# Fitting a helical minibinder to a bacterial GAF domain

This site poses a problem of mixed chemistry. Its helices expose leucine, valine and methionine side chains among glutamates, arginines and a lysine. A binder has to cover the nonpolar surface while leaving the nearby charges with either water or a suitable partner.

The target is a bacterial GAF domain-containing protein, possibly one domain of a longer chain: MQTAPIPENESERIASLKKLQILDTPPEERFDLLTKLATKVFNVPISTITLVDANREWFKSVCGLDEKEGDRAISFCGHGMLADEILVIPDAEKDPRFFDNPMVIGEPFIRFYAGVPLFSEDGQRVGTFCIKGHEPREITEEEKETLIMMAKLAELAINTHNLQLKGSKA

The starting design is a 68-residue minibinder: RSRDEELDERERDAKHAINKIRRFVASRIRDDDDDDYEKQEEREDILEQIEKALDRLFEILKRFLRRR

Here is the predicted structure of the unmutated complex.
């Protein structure tokens, strides 16, 4: 198992994440609609909007899993956050980074992953919008483009969370 | 760029993304070769659910962008 590298600007990344004031907030429909849509659009069992904190991955929204967070050290989204555009893992059992990962060799037995990095408005990588499956799967260019479009909606929702808080205080 | 112009751009980007997703889903359902009436009705139900969810998502995002 390979843990995702820590970005060079981790301090700035974490500061940007905290500025969003999104960690440990209650579920919201604008995020939950996205993960639910992703499961239907891609016919996959699992979708998440994940924020990558210093030592944990925290789910602003999760469809298909019961957990609200996980260990960053074993996170697929820790790797997906670092992708140029999209990380696609067609079969985690055949990937040198993941074949012995606890989530591959045990529950939830992940095989397929596709994740798009999410950016804060100041350009920091704060998380990932992803889909996961229990069976190996290829993803078409059209499907990649669609997932990237859904991630843009997730990005908008994340970056308007701080705007919502400012409006509430006024 | 003014705050109003930035908000207008974000709204247009959200609508564009939603419309692209809508077109993808429609093309996927139309390309299915299955002529089974019951399967066709099921696909139409799924499409309707997706359309309603996308409309709802856009309205929620629009409200957040315009809140003061």
């Amino acid at each position: 198992m390979q843990t995702a590298p820590i970005p060079e600007n981790e301090s700035e990344r974490i500061a940007s994440l905290k500025k969003l004031q999104i960690l440990d907030t209650p579920p919201e429909e604008r995020f939950d609609l996205l993960t639910k849509l992703a499961t239907k659009v891609f016919n996959v069992p699992i979708s998440t909007i994940t924020l990558v904190d210093a030592n944990r991955e925290w789910f602003k929204s999760v469809c298909g899993l019961d957990e609200k967070e996980g260990d960053r050290a074993i996170s697929f989204c820790g790797h997906g956050m670092l992708a140029d555009e999209i990380l696609v893992i067609p079969d985690a059992e055949k990937d040198p980074r993941f074949f012995d990962n606890p989530m591959v060799i045990g529950e939830p037995f992940i095989r397929f992953y596709a994740g798009v990095p999410l950016f804060s408005e100041d350009g920091q990588r704060v998380g990932t919008f992803c889909i996961k499956g229990h069976e190996p799967r290829e993803i078409t260019e059209e499907e990649k483009e669609t997932l990237i479009m859904m991630a843009k909606l997730a990005e908008l929702a994340i970056n308007t969370h701080n705007l919502q808080l400012k409006g509430s205080k006024a | 760029r003014s705050r109003d112009e930035e908000l207008d751009e974000r709204e247009r980007d959200a609508k564009h993304a939603i419309n692209k997703i809508r077109r993808f889903v429609a093309s996927r359902i139309r390309d299915d070769d299955d002529d089974d009436y019951e399967k066709q009705e099921e696909r139409e139900d799924i499409l309707e659910q997706i359309e309603k969810a996308l409309d709802r998502l856009f309205e929620i995002l629009k409200r957040f962008l315009r809140r003061r």

All structures and binding outcomes here are computational predictions, and none comes from an assay.

The binder meets the site with two helices. Helix 1 lies mainly along the target stretch from Glu142 to Leu156, and helix 2 mainly along Glu29 to Leu37. Each trial makes one replacement in the binder and is compared with the reference, meaning the best design so far.

## 1. p.Lys20Arg

The replacement p.Lys20Arg likely disfavors complex formation. Lys20, in helix 1, rests against the target's Met149. Arginine keeps that contact and adds a salt bridge to the target's Glu145, so the contacts alone do not explain the loss. One possibility is that an exposed ion pair fails to repay the cost of ordering and partly desolvating its side chains. Lysine stays.

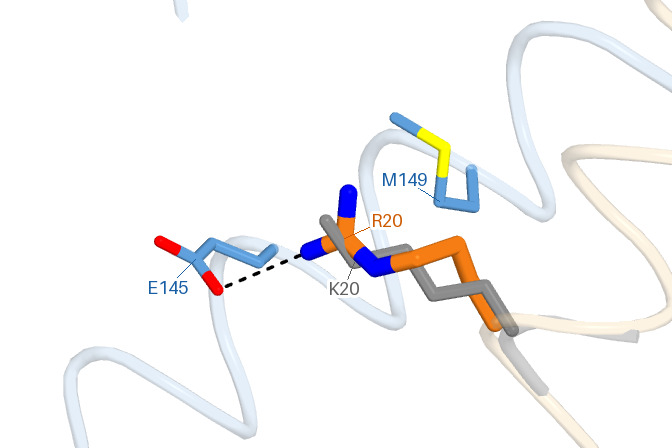
Close-up of p.Lys20Arg, with the old side chain in gray, the new one in orange, and target residues Glu145 and Met149 in blue. The close-ups each come from a single predicted structure, whose polar contacts are dashed; the text counts only contacts that most of the models share.

## 2. p.Ala14Ser

Introducing p.Ala14Ser decreases the binder's predicted affinity. Both residues sit in helix 1 at the edge of contact with the target's Leu153 and Leu156. Serine brings a hydroxyl near these nonpolar groups and is a poorer helix former, either of which could account for the decline. The reference keeps alanine.

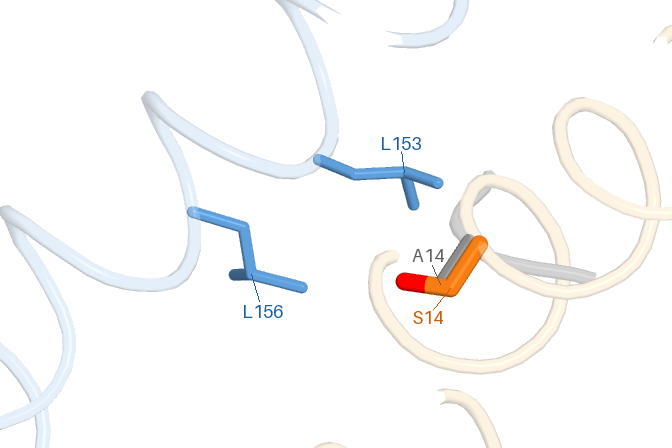
The p.Ala14Ser replacement beside target Leu153 and Leu156.

## 3. p.Ile60Phe

If we introduce p.Ile60Phe, we expect much looser binding. Ile60, in helix 2, lies against the target's Glu29 and Arg30, whose side chains offer nonpolar carbon beneath their charged tips. With phenylalanine, the complex can no longer be modelled reliably. The rigid ring may be too bulky here, although no dependable structure shows this. The replacement is dropped.

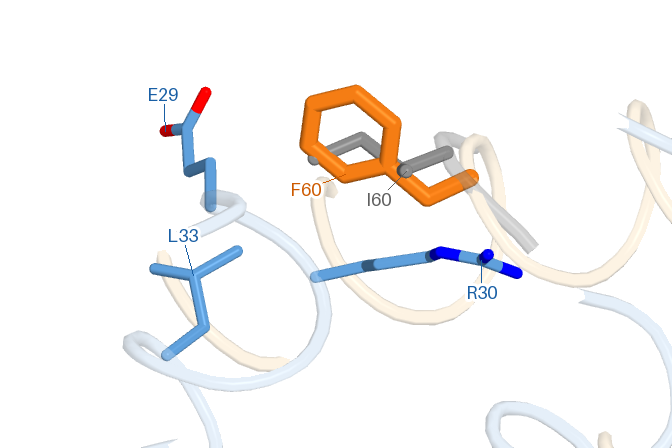
The p.Ile60Phe replacement with target Glu29, Arg30 and Leu33.

## 4. p.Arg23Ala

The replacement p.Arg23Ala likely favors complex formation. Neither arginine nor alanine at this helix 1 position makes a lasting contact with the target, so the gain is presumably indirect. Alanine suits a helix, and removing a charge may ease repulsion among the binder's nearby basic residues. This design becomes the reference.

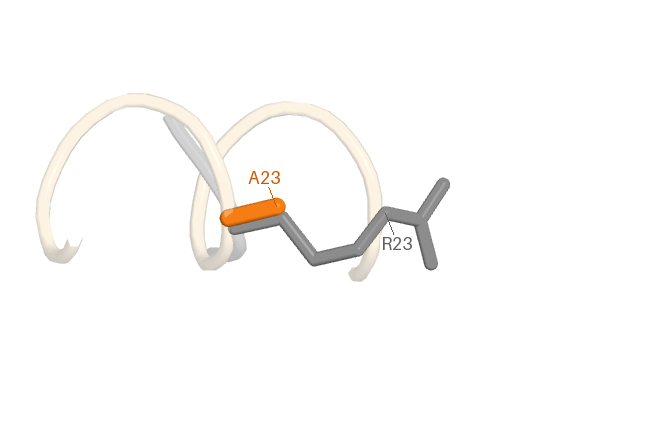
The p.Arg23Ala replacement, with no target residue near enough to be drawn.

## 5. p.Arg28Lys

Introducing p.Arg28Lys leaves predicted affinity about the same. Arg28, in helix 1, forms a salt bridge with the target's Glu143 but also sits near the like charge of the target's Arg137. The shorter lysine only grazes Glu143 and is no longer close to Arg137. Losing an attraction and a repulsion together may roughly balance out. Arginine stays.

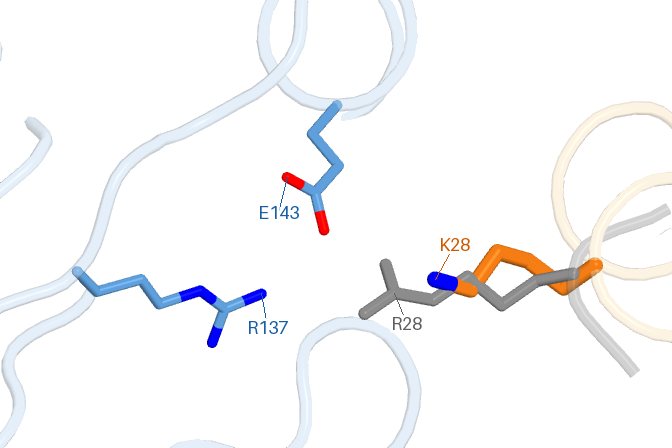
The p.Arg28Lys replacement with target Arg137 and Glu143.

## 6. p.Phe24Arg

If we introduce p.Phe24Arg, the prediction is much looser binding. Phe24, in helix 1, nestles among the target's Val41, Glu142, Glu143 and Thr146. The glutamates might seem to invite a positive charge, but the arginine variant yields no trustworthy bound arrangement. This suggests that the position needs the ring's broad nonpolar face more than a counterion. Phenylalanine is retained.

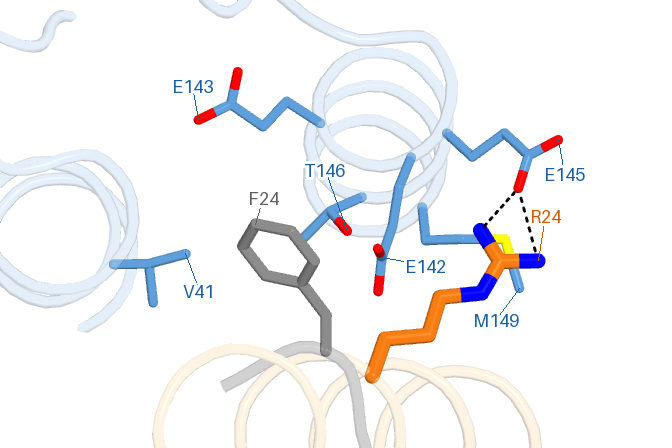
The p.Phe24Arg replacement among target Val41, Glu142, Glu143, Glu145, Thr146 and Met149.

## 7. p.Ile50Met

The replacement p.Ile50Met likely disfavors complex formation strongly. Ile50, in helix 2, fits against the target's Leu37, Lys40 and Val41. Methionine reaches the same residues, but the binder's neighboring Gln49 loses its hydrogen bond to Lys40. A compact, branched side chain may hold this region in place better than a long, flexible one. The reference is unchanged.

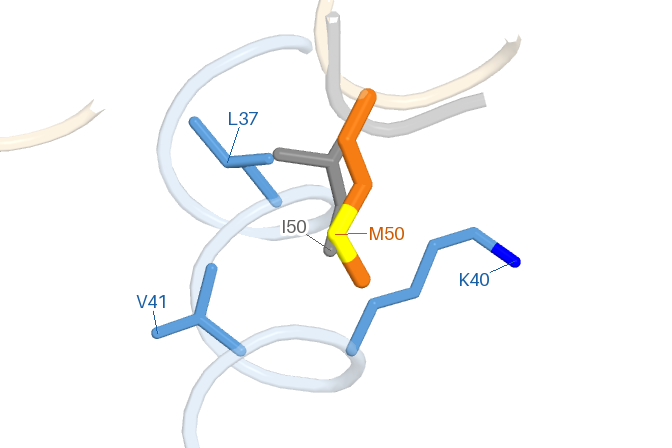
The p.Ile50Met replacement against target Leu37, Lys40 and Val41.

## 8. p.Lys20Arg

Introducing p.Lys20Arg, now into a reference carrying Ala23, decreases predicted affinity. As in trial 1, arginine keeps the contact with the target's Met149 and gains a salt bridge to Glu145. Removing the binder's nearby Arg23 has not changed the verdict, and an added ion pair again proves no guarantee of improvement. Lysine remains.

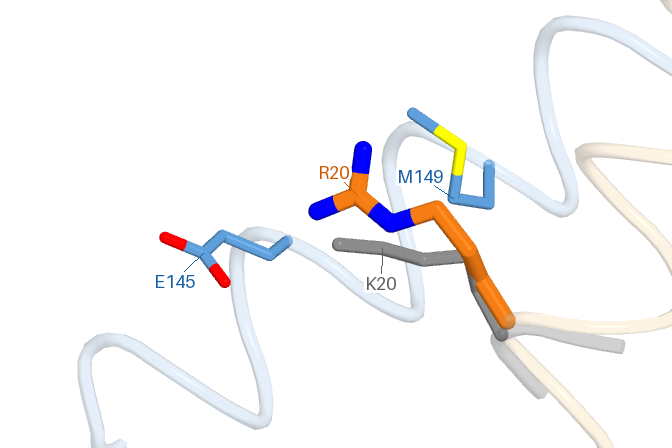
The p.Lys20Arg replacement near target Glu145 and Met149.

## 9. p.Ile18Phe

If we introduce p.Ile18Phe, we expect much weaker binding. Either side chain contacts the target's Leu153, but the effects spread along helix 1. The binder's Ile21 loses contact with target Thr146, and its Arg28 loses the salt bridge to Glu143, while its Lys20 gains one to Glu145. This pattern suggests that the larger ring shifts the helix out of its preferred seat. Isoleucine stays.

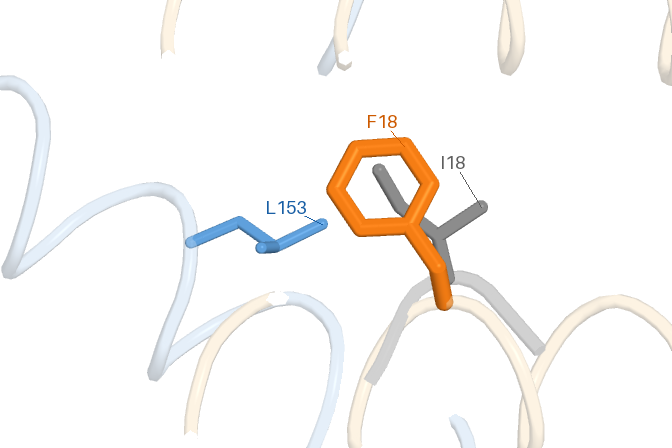
The p.Ile18Phe replacement next to target Leu153.

## 10. p.Ala53Gly

The replacement p.Ala53Gly likely favors complex formation. Ala53, in helix 2, presses its methyl group against the target's Leu37, whereas glycine only brushes Leu33 and Leu37. Less contact and a weaker helix former would normally be a cost, so the gain has no obvious explanation. Perhaps removing the methyl lets the surrounding side chains settle better. Gly53 joins Ala23 in the new reference.

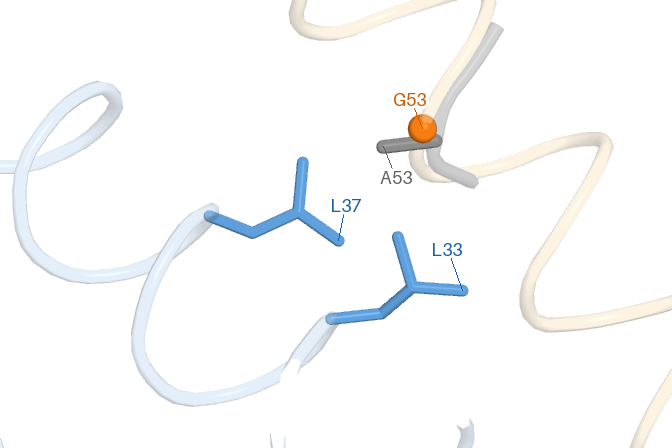
The p.Ala53Gly replacement facing target Leu33 and Leu37.

## 11. p.Ile46Arg

Introducing p.Ile46Arg sharply decreases predicted affinity. Ile46, in helix 2, makes only glancing contact with the target's Lys40, and arginine lightly touches both Lys40 and Asn43. Such small differences do not explain so large a loss. A positive charge near Lys40 may be unwelcome, or isoleucine may support the binder's own fold. The replacement is set aside.

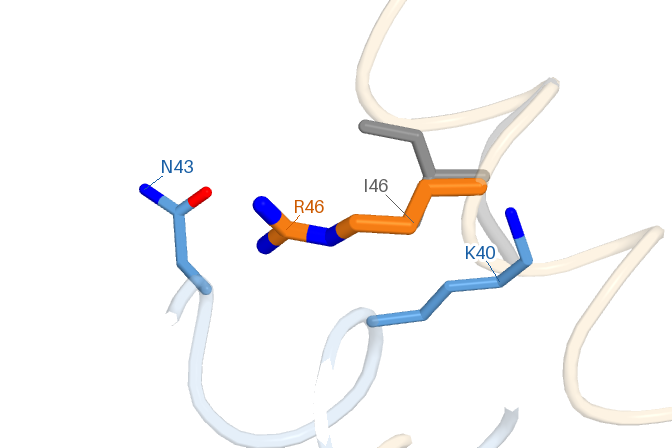
The p.Ile46Arg replacement near target Lys40 and Asn43.

## 12. p.Ala14Leu

If we introduce p.Ala14Leu, the predicted result is looser binding. Leucine, like alanine, only skims the target's Leu153 and Leu156. Meanwhile the binder's Arg10 loses contact with Leu156, and its Ile18 with Leu153, as though the added bulk props helix 1 away. Taken with the serine result, this suggests a position that prefers a side chain both small and nonpolar. Alanine is kept.

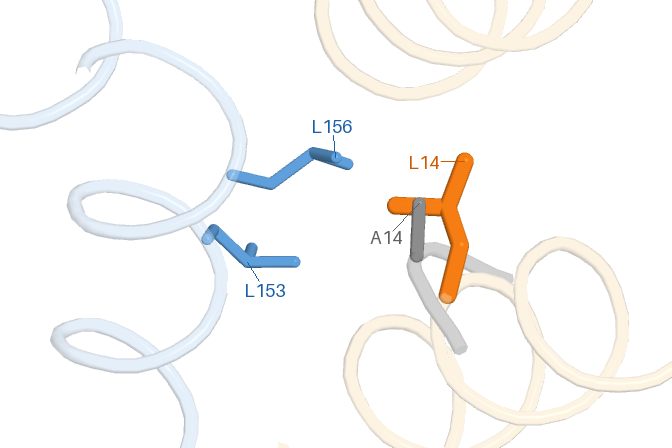
The p.Ala14Leu replacement beside target Leu153 and Leu156.

## 13. p.Ile60Leu

The replacement p.Ile60Leu likely favors complex formation. Leucine lies against the target's Glu29 and Arg30 just as isoleucine does, so no new partner explains the gain. It has the same size but branches farther from the backbone, which suits a helix and may improve the fit. Given the phenylalanine result, this spot seems to reward a change of shape without extra bulk. Leu60 enters the reference.

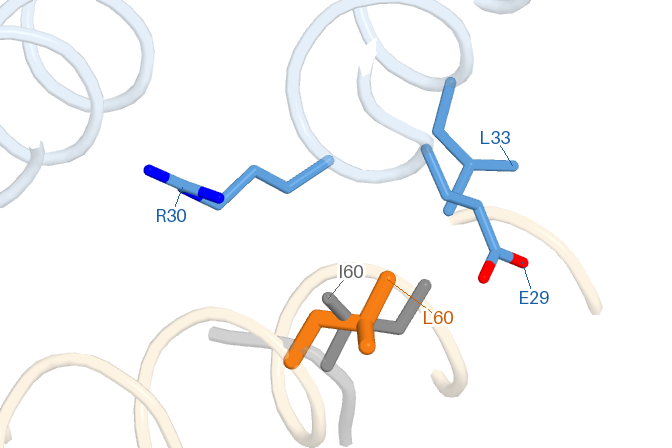
The p.Ile60Leu replacement with target Glu29, Arg30 and Leu33.

## 14. p.Ile21Val

Introducing p.Ile21Val greatly decreases predicted affinity. Ile21, in helix 1, spans the target's Thr146, Met149 and Met150. Valine, one carbon smaller, still meets Thr146 and Met150 but no longer reaches Met149. The missing carbon probably leaves a gap in a well-filled nonpolar part of the interface. Isoleucine stays.

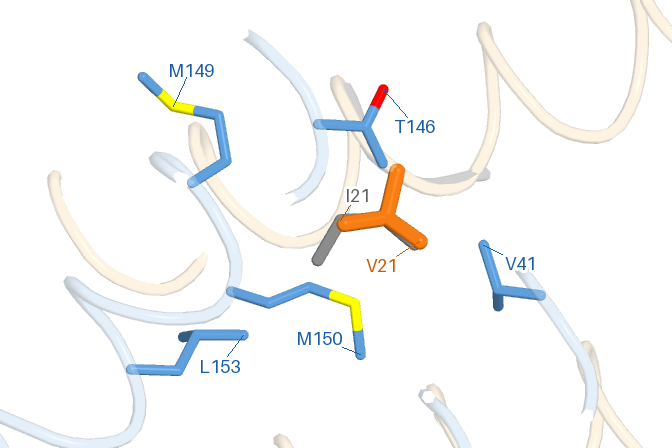
The p.Ile21Val replacement among target Val41, Thr146, Met149, Met150 and Leu153.

## 15. p.Phe64Ala

If we introduce p.Phe64Ala, we expect binding to hold about steady. Phe64, near the end of helix 2, leans on the target's Arg30 and Gln164, while alanine contacts Arg30 and Thr160. The ring apparently contributes little at this polar edge, so a large side chain in contact is not necessarily an anchor. With no clear gain, the reference keeps phenylalanine.

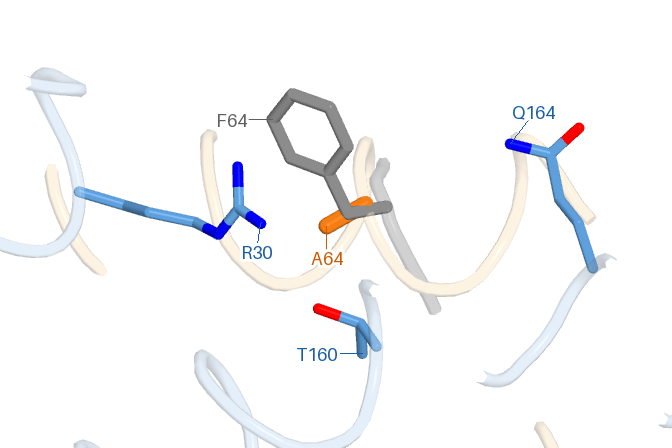
The p.Phe64Ala replacement near target Arg30, Thr160 and Gln164.

## 16. p.Ser27Lys

The replacement p.Ser27Lys likely leaves complex formation essentially unaffected. Both serine and lysine at this helix 1 position make only marginal contact with the target's Glu142. Despite the opposite charges, no salt bridge appears, perhaps because the lysine remains comfortably solvated. Serine is retained.

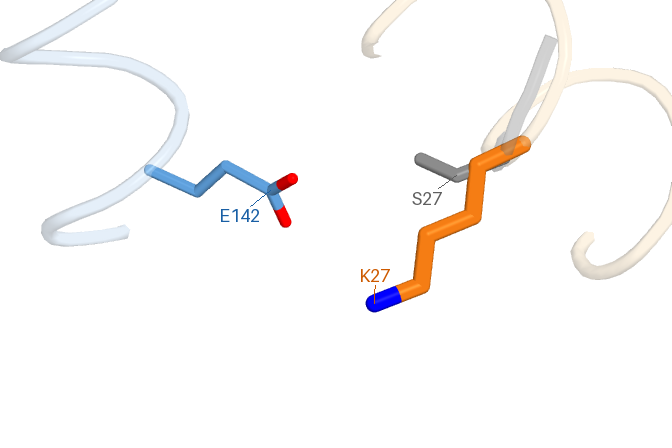
The p.Ser27Lys replacement near target Glu142.

## 17. p.Val25Ile

Introducing p.Val25Ile markedly decreases predicted affinity. Val25, in helix 1, sits snugly against the target's Val41. Isoleucine is larger yet makes less contact there, and the binder's Leu61, in helix 2, loses touch with target Leu153. The extra carbon may disturb how the two helices sit together on the target. Valine stays.

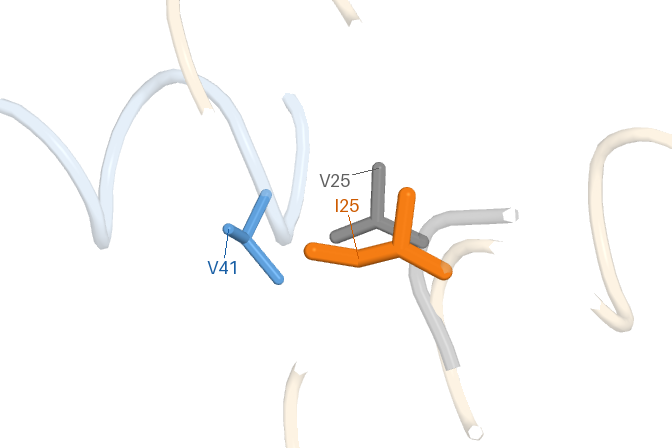
The p.Val25Ile replacement next to target Val41.

## The resulting design

The best design carries p.Arg23Ala, p.Ala53Gly and p.Ile60Leu. It is predicted to bind far better than the start, and its interface is modelled with confidence.

Its sequence is: RSRDEELDERERDAKHAINKIRAFVASRIRDDDDDDYEKQEEREDILEQIEKGLDRLFELLKRFLRRR

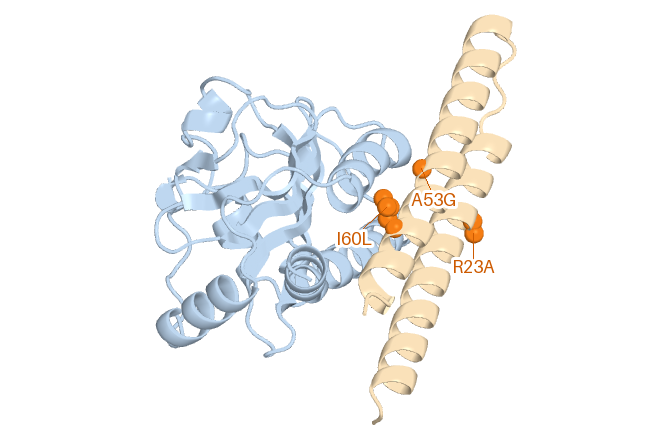
The whole final complex, with the target in pale blue, the binder in pale orange, and side chains that differ from the start as orange spheres.

## What this target wants from a binder

The predictions favor a closely fitted nonpolar core. On binder helix 1, that means isoleucine at 18 against target Leu153, a full-length isoleucine at 21 across Thr146, Met149 and Met150, an aromatic ring at 24 beside Val41 and Thr146, and a compact valine at 25 against Val41. Position 14 does best with alanine.

On helix 2, they favor branched isoleucine at 50 against target Leu37, Lys40 and Val41, glycine over alanine at 53, and leucine at 60 against Glu29 and Arg30. The binder's Ala17, Leu54, Leu57 and Leu61 also line the modelled interface, though no trial tests them.

Around this core, the model pairs binder Arg10, Arg28 and Arg56 with target Glu121, Glu143 and Glu29, respectively, and binder Gln49 with Lys40. The replacements tried at 27, 28 and 64 make little difference, while lysine is preferred to arginine at 20, and alanine to arginine at 23.

The predictions argue against extra bulk at 14, 18, 25 or 60, serine at 14, a shorter side chain at 21, methionine at 50, and arginine at 24 or 46. Across these trials, they reward preserving the fit of the nonpolar side chains over adding charges near the target's glutamates.